Student: How does a small protein grip a surface that mixes aromatic rings, which favor greasy neighbors, with exposed backbone, which needs hydrogen-bond partners? The target is a bacterial transcobalamin-like C-terminal domain-containing protein, and the binder has 72 residues.

Target: MDLVTVQITGGPSTSVAWTQGMNVQQAMELAYVAINNSQQFTYALQYYGSYGYLVMMINETYDSFFSSSAPYWYWELLVNGQPSSLGIDSEILNPGDEVTFQFSQYSANLHSKSSLQVKFDNQLKRD

Starting binder: DEEEIYESIKGSVLEDEDGDELEVDDDTEVTYDPDTRTLIVEQGDALFILKVKIENGEIDFVLLRMLKKKNN

Structure prediction before any mutation:
Amino acid sequence: MDLVTVQITGGPSTSVAWTQGMNVQQAMELAYVAINNSQQFTYALQYYGSYGYLVMMINETYDSFFSSSAPYWYWELLVNGQPSSLGIDSEILNPGDEVTFQFSQYSANLHSKSSLQVKFDNQLKRD
Amino acid sequence: DEEEIYESIKGSVLEDEDGDELEVDDDTEVTYDPDTRTLIVEQGDALFILKVKIENGEIDFVLLRMLKKKNN
Repeated sequence: MDLVTVQITGGPSTSVAWTQGMNVQQAMELAYVAINNSQQFTYALQYYGSYGYLVMMINETYDSFFSSSAPYWYWELLVNGQPSSLGIDSEILNPGDEVTFQFSQYSANLHSKSSLQVKFDNQLKRD
Repeated sequence: DEEEIYESIKGSVLEDEDGDELEVDDDTEVTYDPDTRTLIVEQGDALFILKVKIENGEIDFVLLRMLKKKNN
């Protein structure tokens, strides 16, 4: 009856049954079962306590958490095309919502509204 | 070295997507993993995942991700 869509940019897209109070993590779990093909959809999560879960890997493509050098990449969560900074266990869905995971590169040139800049007040870089 | 990383981030100002500033101080929880050069900075509702970049003897930080709690 009511559905939400889970899609991976450049990968699979599937719709799953929506229920009241459903979060993104639950939708991903249903999508995993519905696709029933680990070569088309697998994922791994990183836990950050009260901040929740972050997707660290989809289909053997890992974010840059374990990388020591640029460029840095991450799995960006989008709900209806809008970036989310919530853990997937905290992002609550409505009927008809589209959940998208996109493998995005961090860059000063990105058009993301969720970008963060680090400023150094007392630790200026010098030549 | 962890102590140099900690001293380098202390007093820094992190800015979220709304332009609100968070100053890293003694109450800010900071965790560093030297194997991955990953720094976790958390205060209040926000958690920041940073990469530590060391070039020419200088320590620099690059934001990887931000997470916010769903608490009002």

Tutor: The binder starts with its strands against the target's Tyr48, Tyr51, Phe65 and Tyr72. All structures and binding effects here are computed predictions, not measurements. Each step is compared with the working design, the best so far.

Student: Consider Glu7Gln/Thr38Ile in the binder. Does it raise, lower or preserve binding?

Tutor: It is predicted to preserve it, so we keep the starting design. Position 7, in the helix, has no steady target contact either way. Ile38 gives up threonine's hydrogen bond to the target's Phe65 backbone but touches Phe66 as well as Phe65, perhaps an even trade.

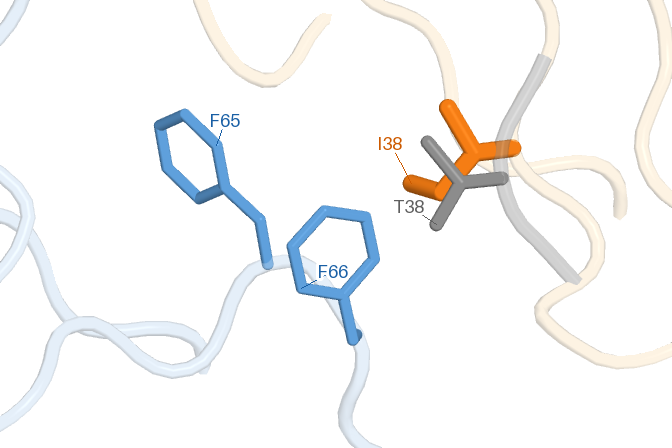
Thr38Ile beside the target's Phe65 and Phe66, with the old side chain gray, the new one orange and target residues blue. These views use one predicted model apiece and draw its polar contacts as dashes; some don't hold up in repeat predictions, and the text doesn't count them.

Student: Is Glu17Pro/Arg65Asn/Met66Tyr likely to hurt the interaction?

Tutor: No, it should help greatly, and this becomes the working design. In a loop, Pro17 rests against the target's Tyr106, where glutamate only brushed other residues. On the sixth strand, Asn65 keeps arginine's contacts with the target's Leu54 and Tyr74, while Tyr66 meets Ser85 more fully than methionine did. The binder's Leu64 also gains the target's Phe65. Proline pairs well with aromatic rings, but no single substitution can take the credit.

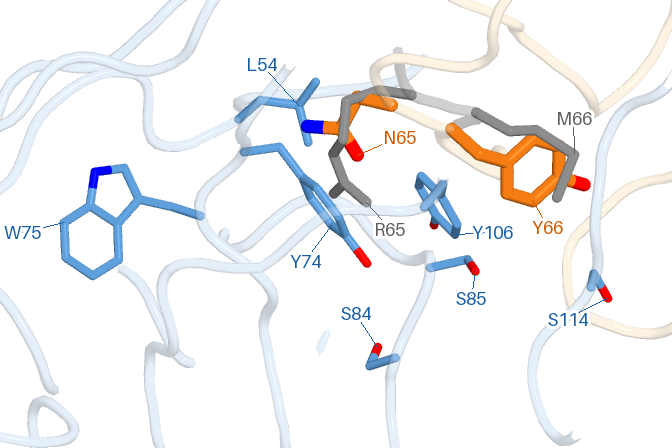
Arg65Asn/Met66Tyr with target residues including Leu54, Tyr74 and Ser85.

Student: Would Asp18Ala/Ala46Val be a stronger or a weaker candidate?

Tutor: Neither; it looks equivalent in the model and is not kept. The pose shifts, but loop position 18 still lacks a steady contact, and Val46, like alanine, only grazes the target's Tyr51.

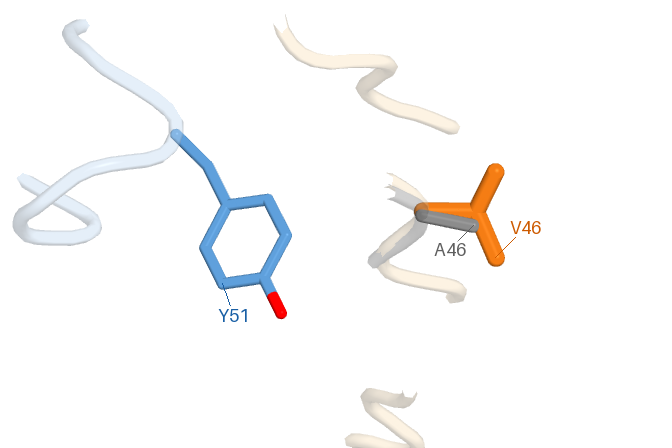
Ala46Val near the target's Tyr51.

Student: Does Pro17Ala/Leu47Ile bind less or more avidly than the working design?

Tutor: Far less avidly, by prediction. The pose moves, and Ala17 meets the target's Ser114 instead of Tyr106. Ile47, on the fifth strand, retains leucine's contacts with the target's Tyr48 and Tyr51. Losing the proline contact is a plausible cause, though isoleucine's different branching could also matter.

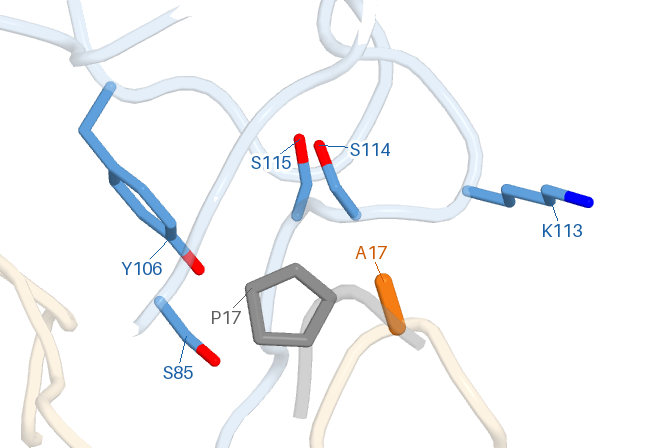
Pro17Ala with target residues including Tyr106 and Ser114.

Student: Does Asp16Leu/Pro17Asn reduce affinity?

Tutor: Yes, predicted affinity falls. Position 16 has no steady partner before or after. In a shifted pose, Asn17 only skims the target's Tyr106, Ser107 and Asn109, so a flexible amide may be a poor replacement for proline's ring. A new contact between the binder's Ile40 and the target's Phe65 does not compensate.

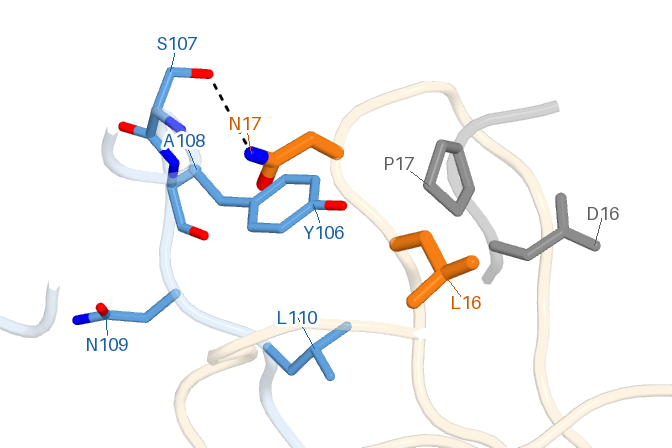
Asp16Leu/Pro17Asn near the target's Tyr106, Ser107 and Asn109, with the old binder laid onto the new pose.

Student: Take Val13Leu/Lys51Leu. Does binding rise, fall or hold?

Tutor: It falls sharply in the prediction, with no reliable placement of the binder. Val13 hardly reached the target's Gln117. The binder's Lys51, on the fifth strand, hydrogen-bonded to the backbone of the target's Ser64, Phe65 and Ser67 and lay against Phe65 and Tyr72. Leucine's side chain cannot donate those bonds, making it the likelier culprit.

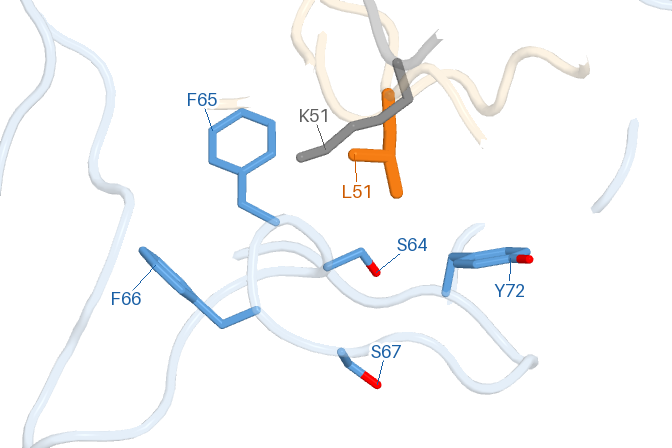
Lys51Leu with the target's Ser64, Phe65, Phe66, Ser67 and Tyr72.

Student: Would Gly11Tyr/Pro17Ser/Leu47Val hurt the interaction?

Tutor: Yes, probably badly, and the binding arrangement becomes uncertain. Gly11 had no steady contact, but Pro17 sat against the target's Tyr106, and Leu47 against its Tyr48 and Tyr51. Serine and valine offer less nonpolar surface, which may weaken both patches.

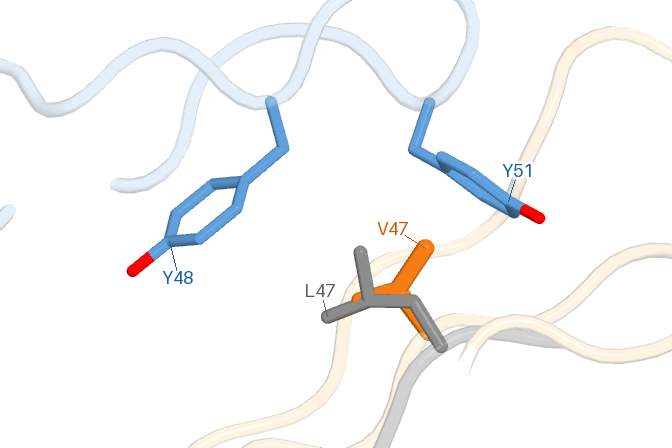
Leu47Val beside the target's Tyr48 and Tyr51, with the variant laid onto the earlier design's pose.

Student: Is Thr36Pro/Arg37Gly/Gln43Lys a stronger or a weaker candidate?

Tutor: It seems equivalent in the prediction, so the working design stays. Pro36 keeps threonine's loop contact with the target's Phe66. Gly37 drops a faint contact with its Ser68, and position 43 stays at the fringe of its Tyr51. As the pose shifts, the binder's Leu14 and Lys51 lose packing against Leu116 and Phe65 respectively, at no evident cost.

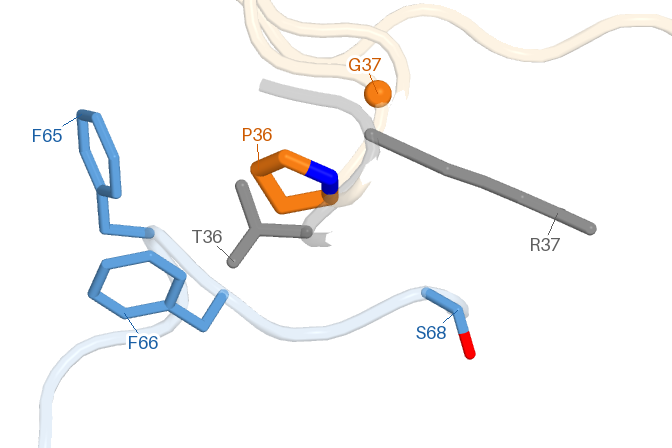
Thr36Pro/Arg37Gly near the target's Phe65, Phe66 and Ser68.

Student: Does Leu50Met/Ile59Leu bind less or more avidly?

Tutor: Less avidly, the model says. With the binder repositioned, Met50 loses leucine's contact with the target's Leu116, while Leu59 reaches its Phe120, where isoleucine merely brushed Leu124. Gaining an aromatic neighbor evidently does not guarantee improvement.

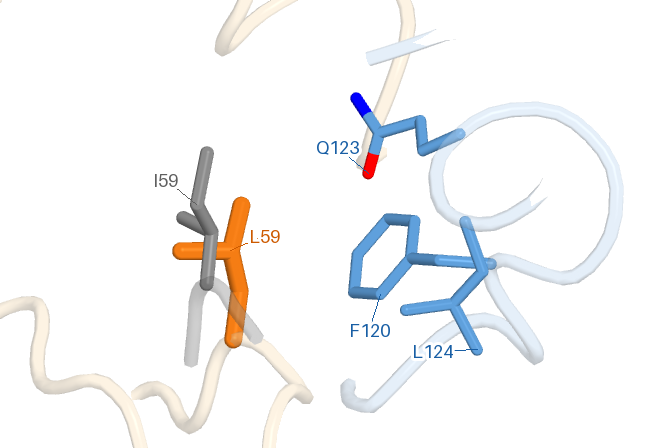
Ile59Leu near the target's Phe120, Gln123 and Leu124.

Student: Does Pro17Gln/Glu42Met/Ile59Met lower affinity?

Tutor: Yes, it is expected to. Gln17 still touches the target's Tyr106 and adds hydrogen bonds to it and Ser85. Met42 lies against the target's Tyr51, as glutamate did. Met59 has no steady contact, and the binder's Leu14 loses Leu116 as the pose changes. Exposed hydrogen bonds compete with water and may gain little, but the contacts do not single out a cause.

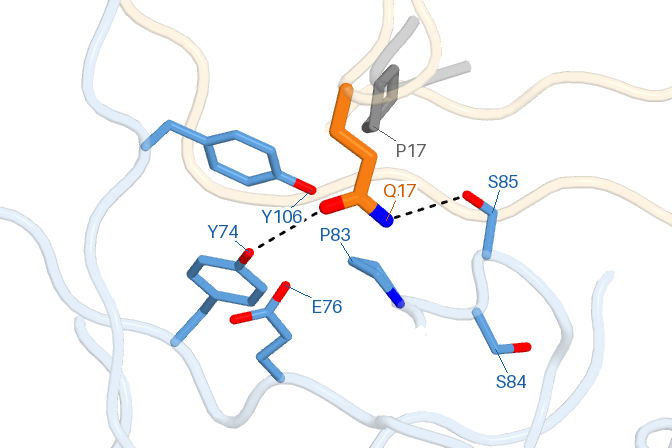
Pro17Gln with target residues including Ser85 and Tyr106, the old binder laid onto the new pose.

Student: Consider Ile9Trp/Thr38Trp/Gly57Trp. What happens to binding?

Tutor: Predicted binding drops steeply, and no dependable complex emerges. Ile9 and Gly57 only brushed the target, near Phe120 and Leu124, while Thr38 touched Phe65 and bonded to its backbone. Isoleucine was tolerated at 38, so losing that bond seems insufficient as an explanation. Tryptophan's bulk could crowd the interface or disturb the binder's fold.

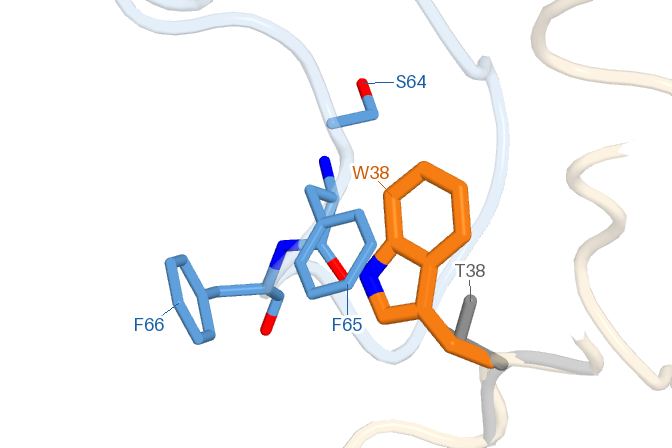
Thr38Trp beside the target's Ser64, Phe65 and Phe66, with the variant laid onto the earlier design's pose.

Student: Is Gly19Leu/Leu64Arg likely to harm the interaction?

Tutor: Yes, severely, it appears; the model cannot settle on a placement. Gly19 had no steady contact, whereas Leu64 nestled against the target's Ser64, Phe65 and Tyr72. Burying arginine's charge there could be costly, though replacing glycine may also strain the binder.

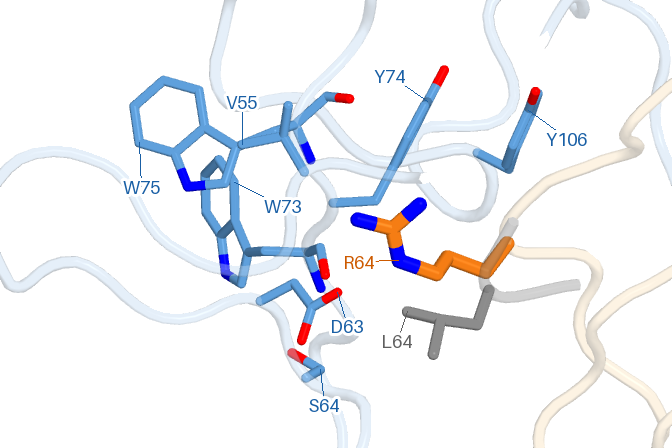
Leu64Arg with target residues including Ser64 and Tyr74, the variant laid onto the earlier design's pose.

Student: Would Ser12Met/Val62Ser make a stronger or a weaker candidate?

Tutor: Stronger, by prediction, and it becomes the working design. On the first strand, Met12 reaches the target's Phe120, where serine only grazed Val118. Ser62 keeps valine's contact with the target's Tyr72. The pose shifts: the binder's Thr36 gains Phe65, Thr38 loses its hydrogen bond, Lys51 loses packing against Phe65, and Leu64 leaves Tyr72. Methionine suits an aromatic neighbor, but either substitution could be responsible.

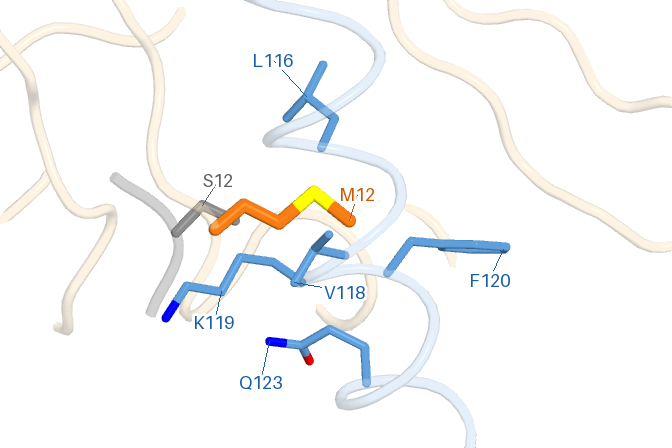
Ser12Met with target residues including Val118 and Phe120.

Student: Does Ile49Phe/Lys51His/Lys69Asp bind less or more avidly than that?

Tutor: Much less avidly in the model, which finds no convincing arrangement. Ile49 fitted against the target's Tyr48 and Phe65, where phenylalanine may be too large. Histidine is unlikely to reproduce Lys51's backbone bonds. Lys69 hydrogen-bonded to the target's Ser50 and touched its Tyr51, and aspartate is shorter and oppositely charged. Any of these could contribute.

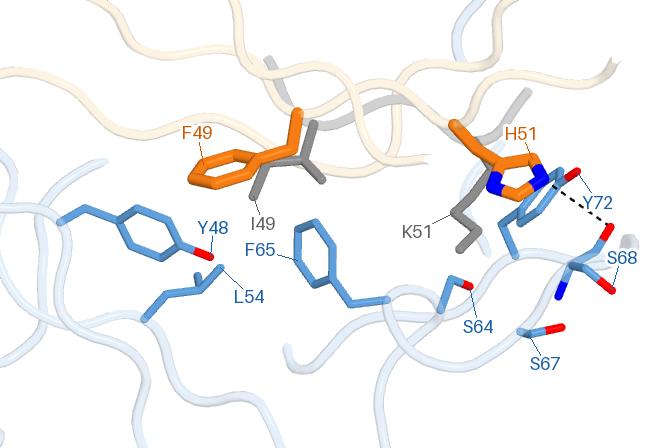
Ile49Phe/Lys51His with target residues including Tyr48, Ser64, Phe65 and Ser67.

Student: Does Val13Ile/Thr38Ile/Ala46Tyr reduce affinity?

Tutor: Yes, computed affinity declines. Ile13 loses a faint contact with the target's Lys119, Ile38 stays against its Phe65, and Tyr46 only skims its Tyr51 and Ser85. The binder shifts, gaining contacts through Tyr66, Lys68 and Lys70. However, its Pro17 leaves Tyr106, Ile49 leaves Phe65, and Gly44 loses a backbone hydrogen bond to Tyr51. Those losses may outweigh the gains.

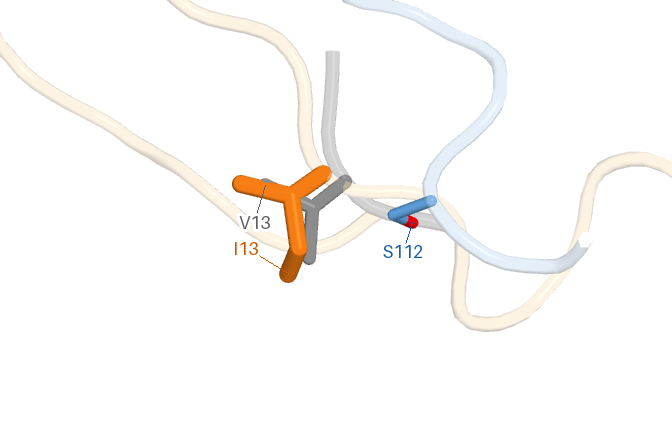
Val13Ile with the target's Ser112, the old binder laid onto the new pose.

Student: Take Glu23Phe/Thr36Pro. Is binding raised, lowered or preserved?

Tutor: Preserved, as modelled, and the pair is not adopted. Position 23 has no steady contact either way, and Pro36 touches the target's Phe65 and Phe66 just as threonine did. In the adjusted pose, the binder's Met12 trades Phe120 for Val118 and Lys51 loses its bond to Ser64, while Thr38 regains its hydrogen bond and Leu64 returns to Tyr72.

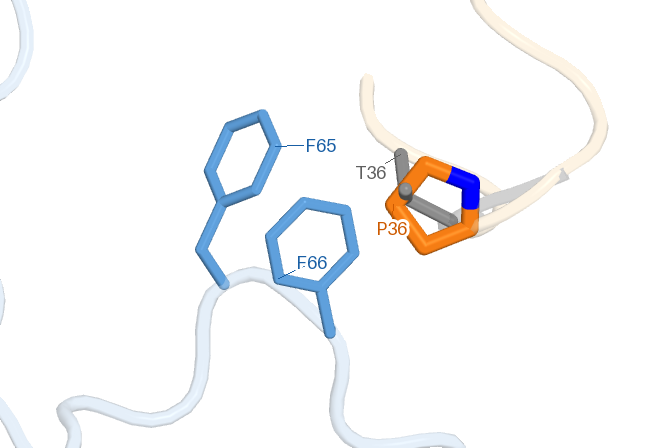
Thr36Pro beside the target's Phe65 and Phe66.

Student: Would Met12Ser/Glu15Leu hurt the interaction?

Tutor: No, the predicted interaction stays about the same, and so does the working design. Ser12 gives up the target's Phe120, Leu15 loses glutamate's slight contacts with its His111 and Ser112, and the binder's Leu64 regains Tyr72. Met12 therefore looks dispensable. That hints that Ser62 mattered in the earlier gain, although Leu15 could be masking a loss.

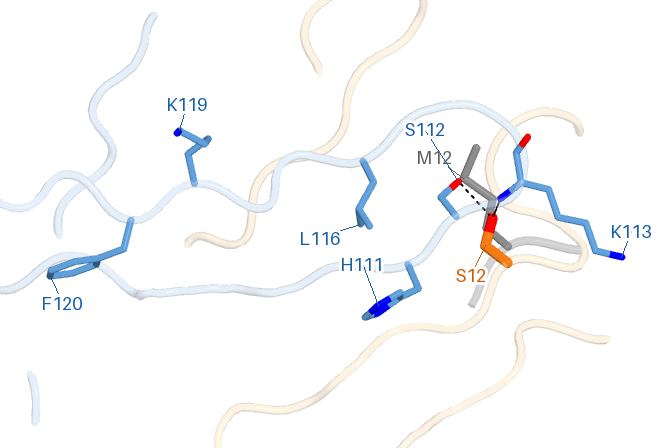
Met12Ser with target residues including Lys119 and Phe120.

Student: Is Ile49Val/Lys51Tyr/Glu58Lys a stronger or a weaker candidate?

Tutor: Far weaker, the prediction suggests, with no trustworthy bound structure. Glu58 had no steady contact. Valine shortens the side chain that met the target's Tyr48 and Phe65, and tyrosine replaces the lysine amine that bonded to the backbone of its Ser64, Phe65 and Ser67. Like leucine and histidine, it probably cannot do that job.

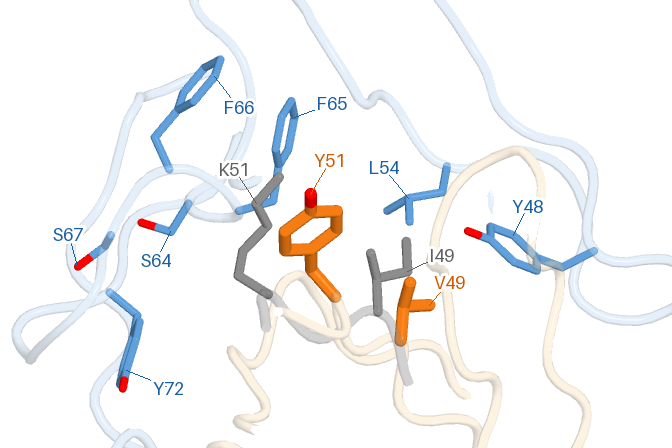
Ile49Val/Lys51Tyr with target residues including Tyr48, Ser64, Phe65 and Ser67.

Student: Which design is best overall?

Tutor: The one carrying Ser12Met/Glu17Pro/Val62Ser/Arg65Asn/Met66Tyr. It is predicted to bind far better than the start, with a confidently modelled interface.

Final binder: DEEEIYESIKGMVLEDPDGDELEVDDDTEVTYDPDTRTLIVEQGDALFILKVKIENGEIDFSLLNYLKKKNN

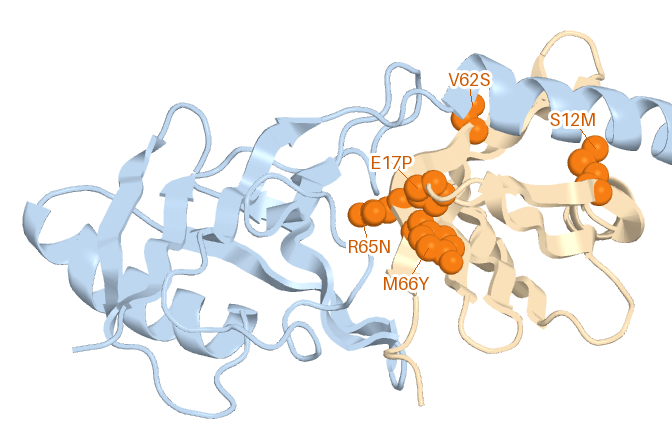
The final complex, with the target pale blue, the binder pale orange and side chains that differ from the start as orange spheres.

Student: What does this target want from a binder?

Tutor: The predictions favor lysine at binder position 51, donating hydrogen bonds to the target's backbone around Phe65, and proline at 17, against its Tyr106. Every variant replacing either fared worse, though always with other substitutions present.

They also favor medium-sized aliphatic side chains, the binder's Leu47, Ile49, Leu64 and Leu67, against the target's Tyr48, Tyr51 and Phe65. The binder's Ser62, Asn65 and Tyr66 came with the gains and meet the target's Tyr72, Tyr74 and Ser85 respectively. Polar links complete the interface, from the binder's Gly44 backbone to Tyr51, Lys68 backbone to Ser85 and Lys69 to Ser50.

Positions 12 and 36 look more forgiving. The predictions argue against charge at 64, great bulk at 38, resizing 47 or 49, and assuming that an extra contact pays when the whole binder shifts.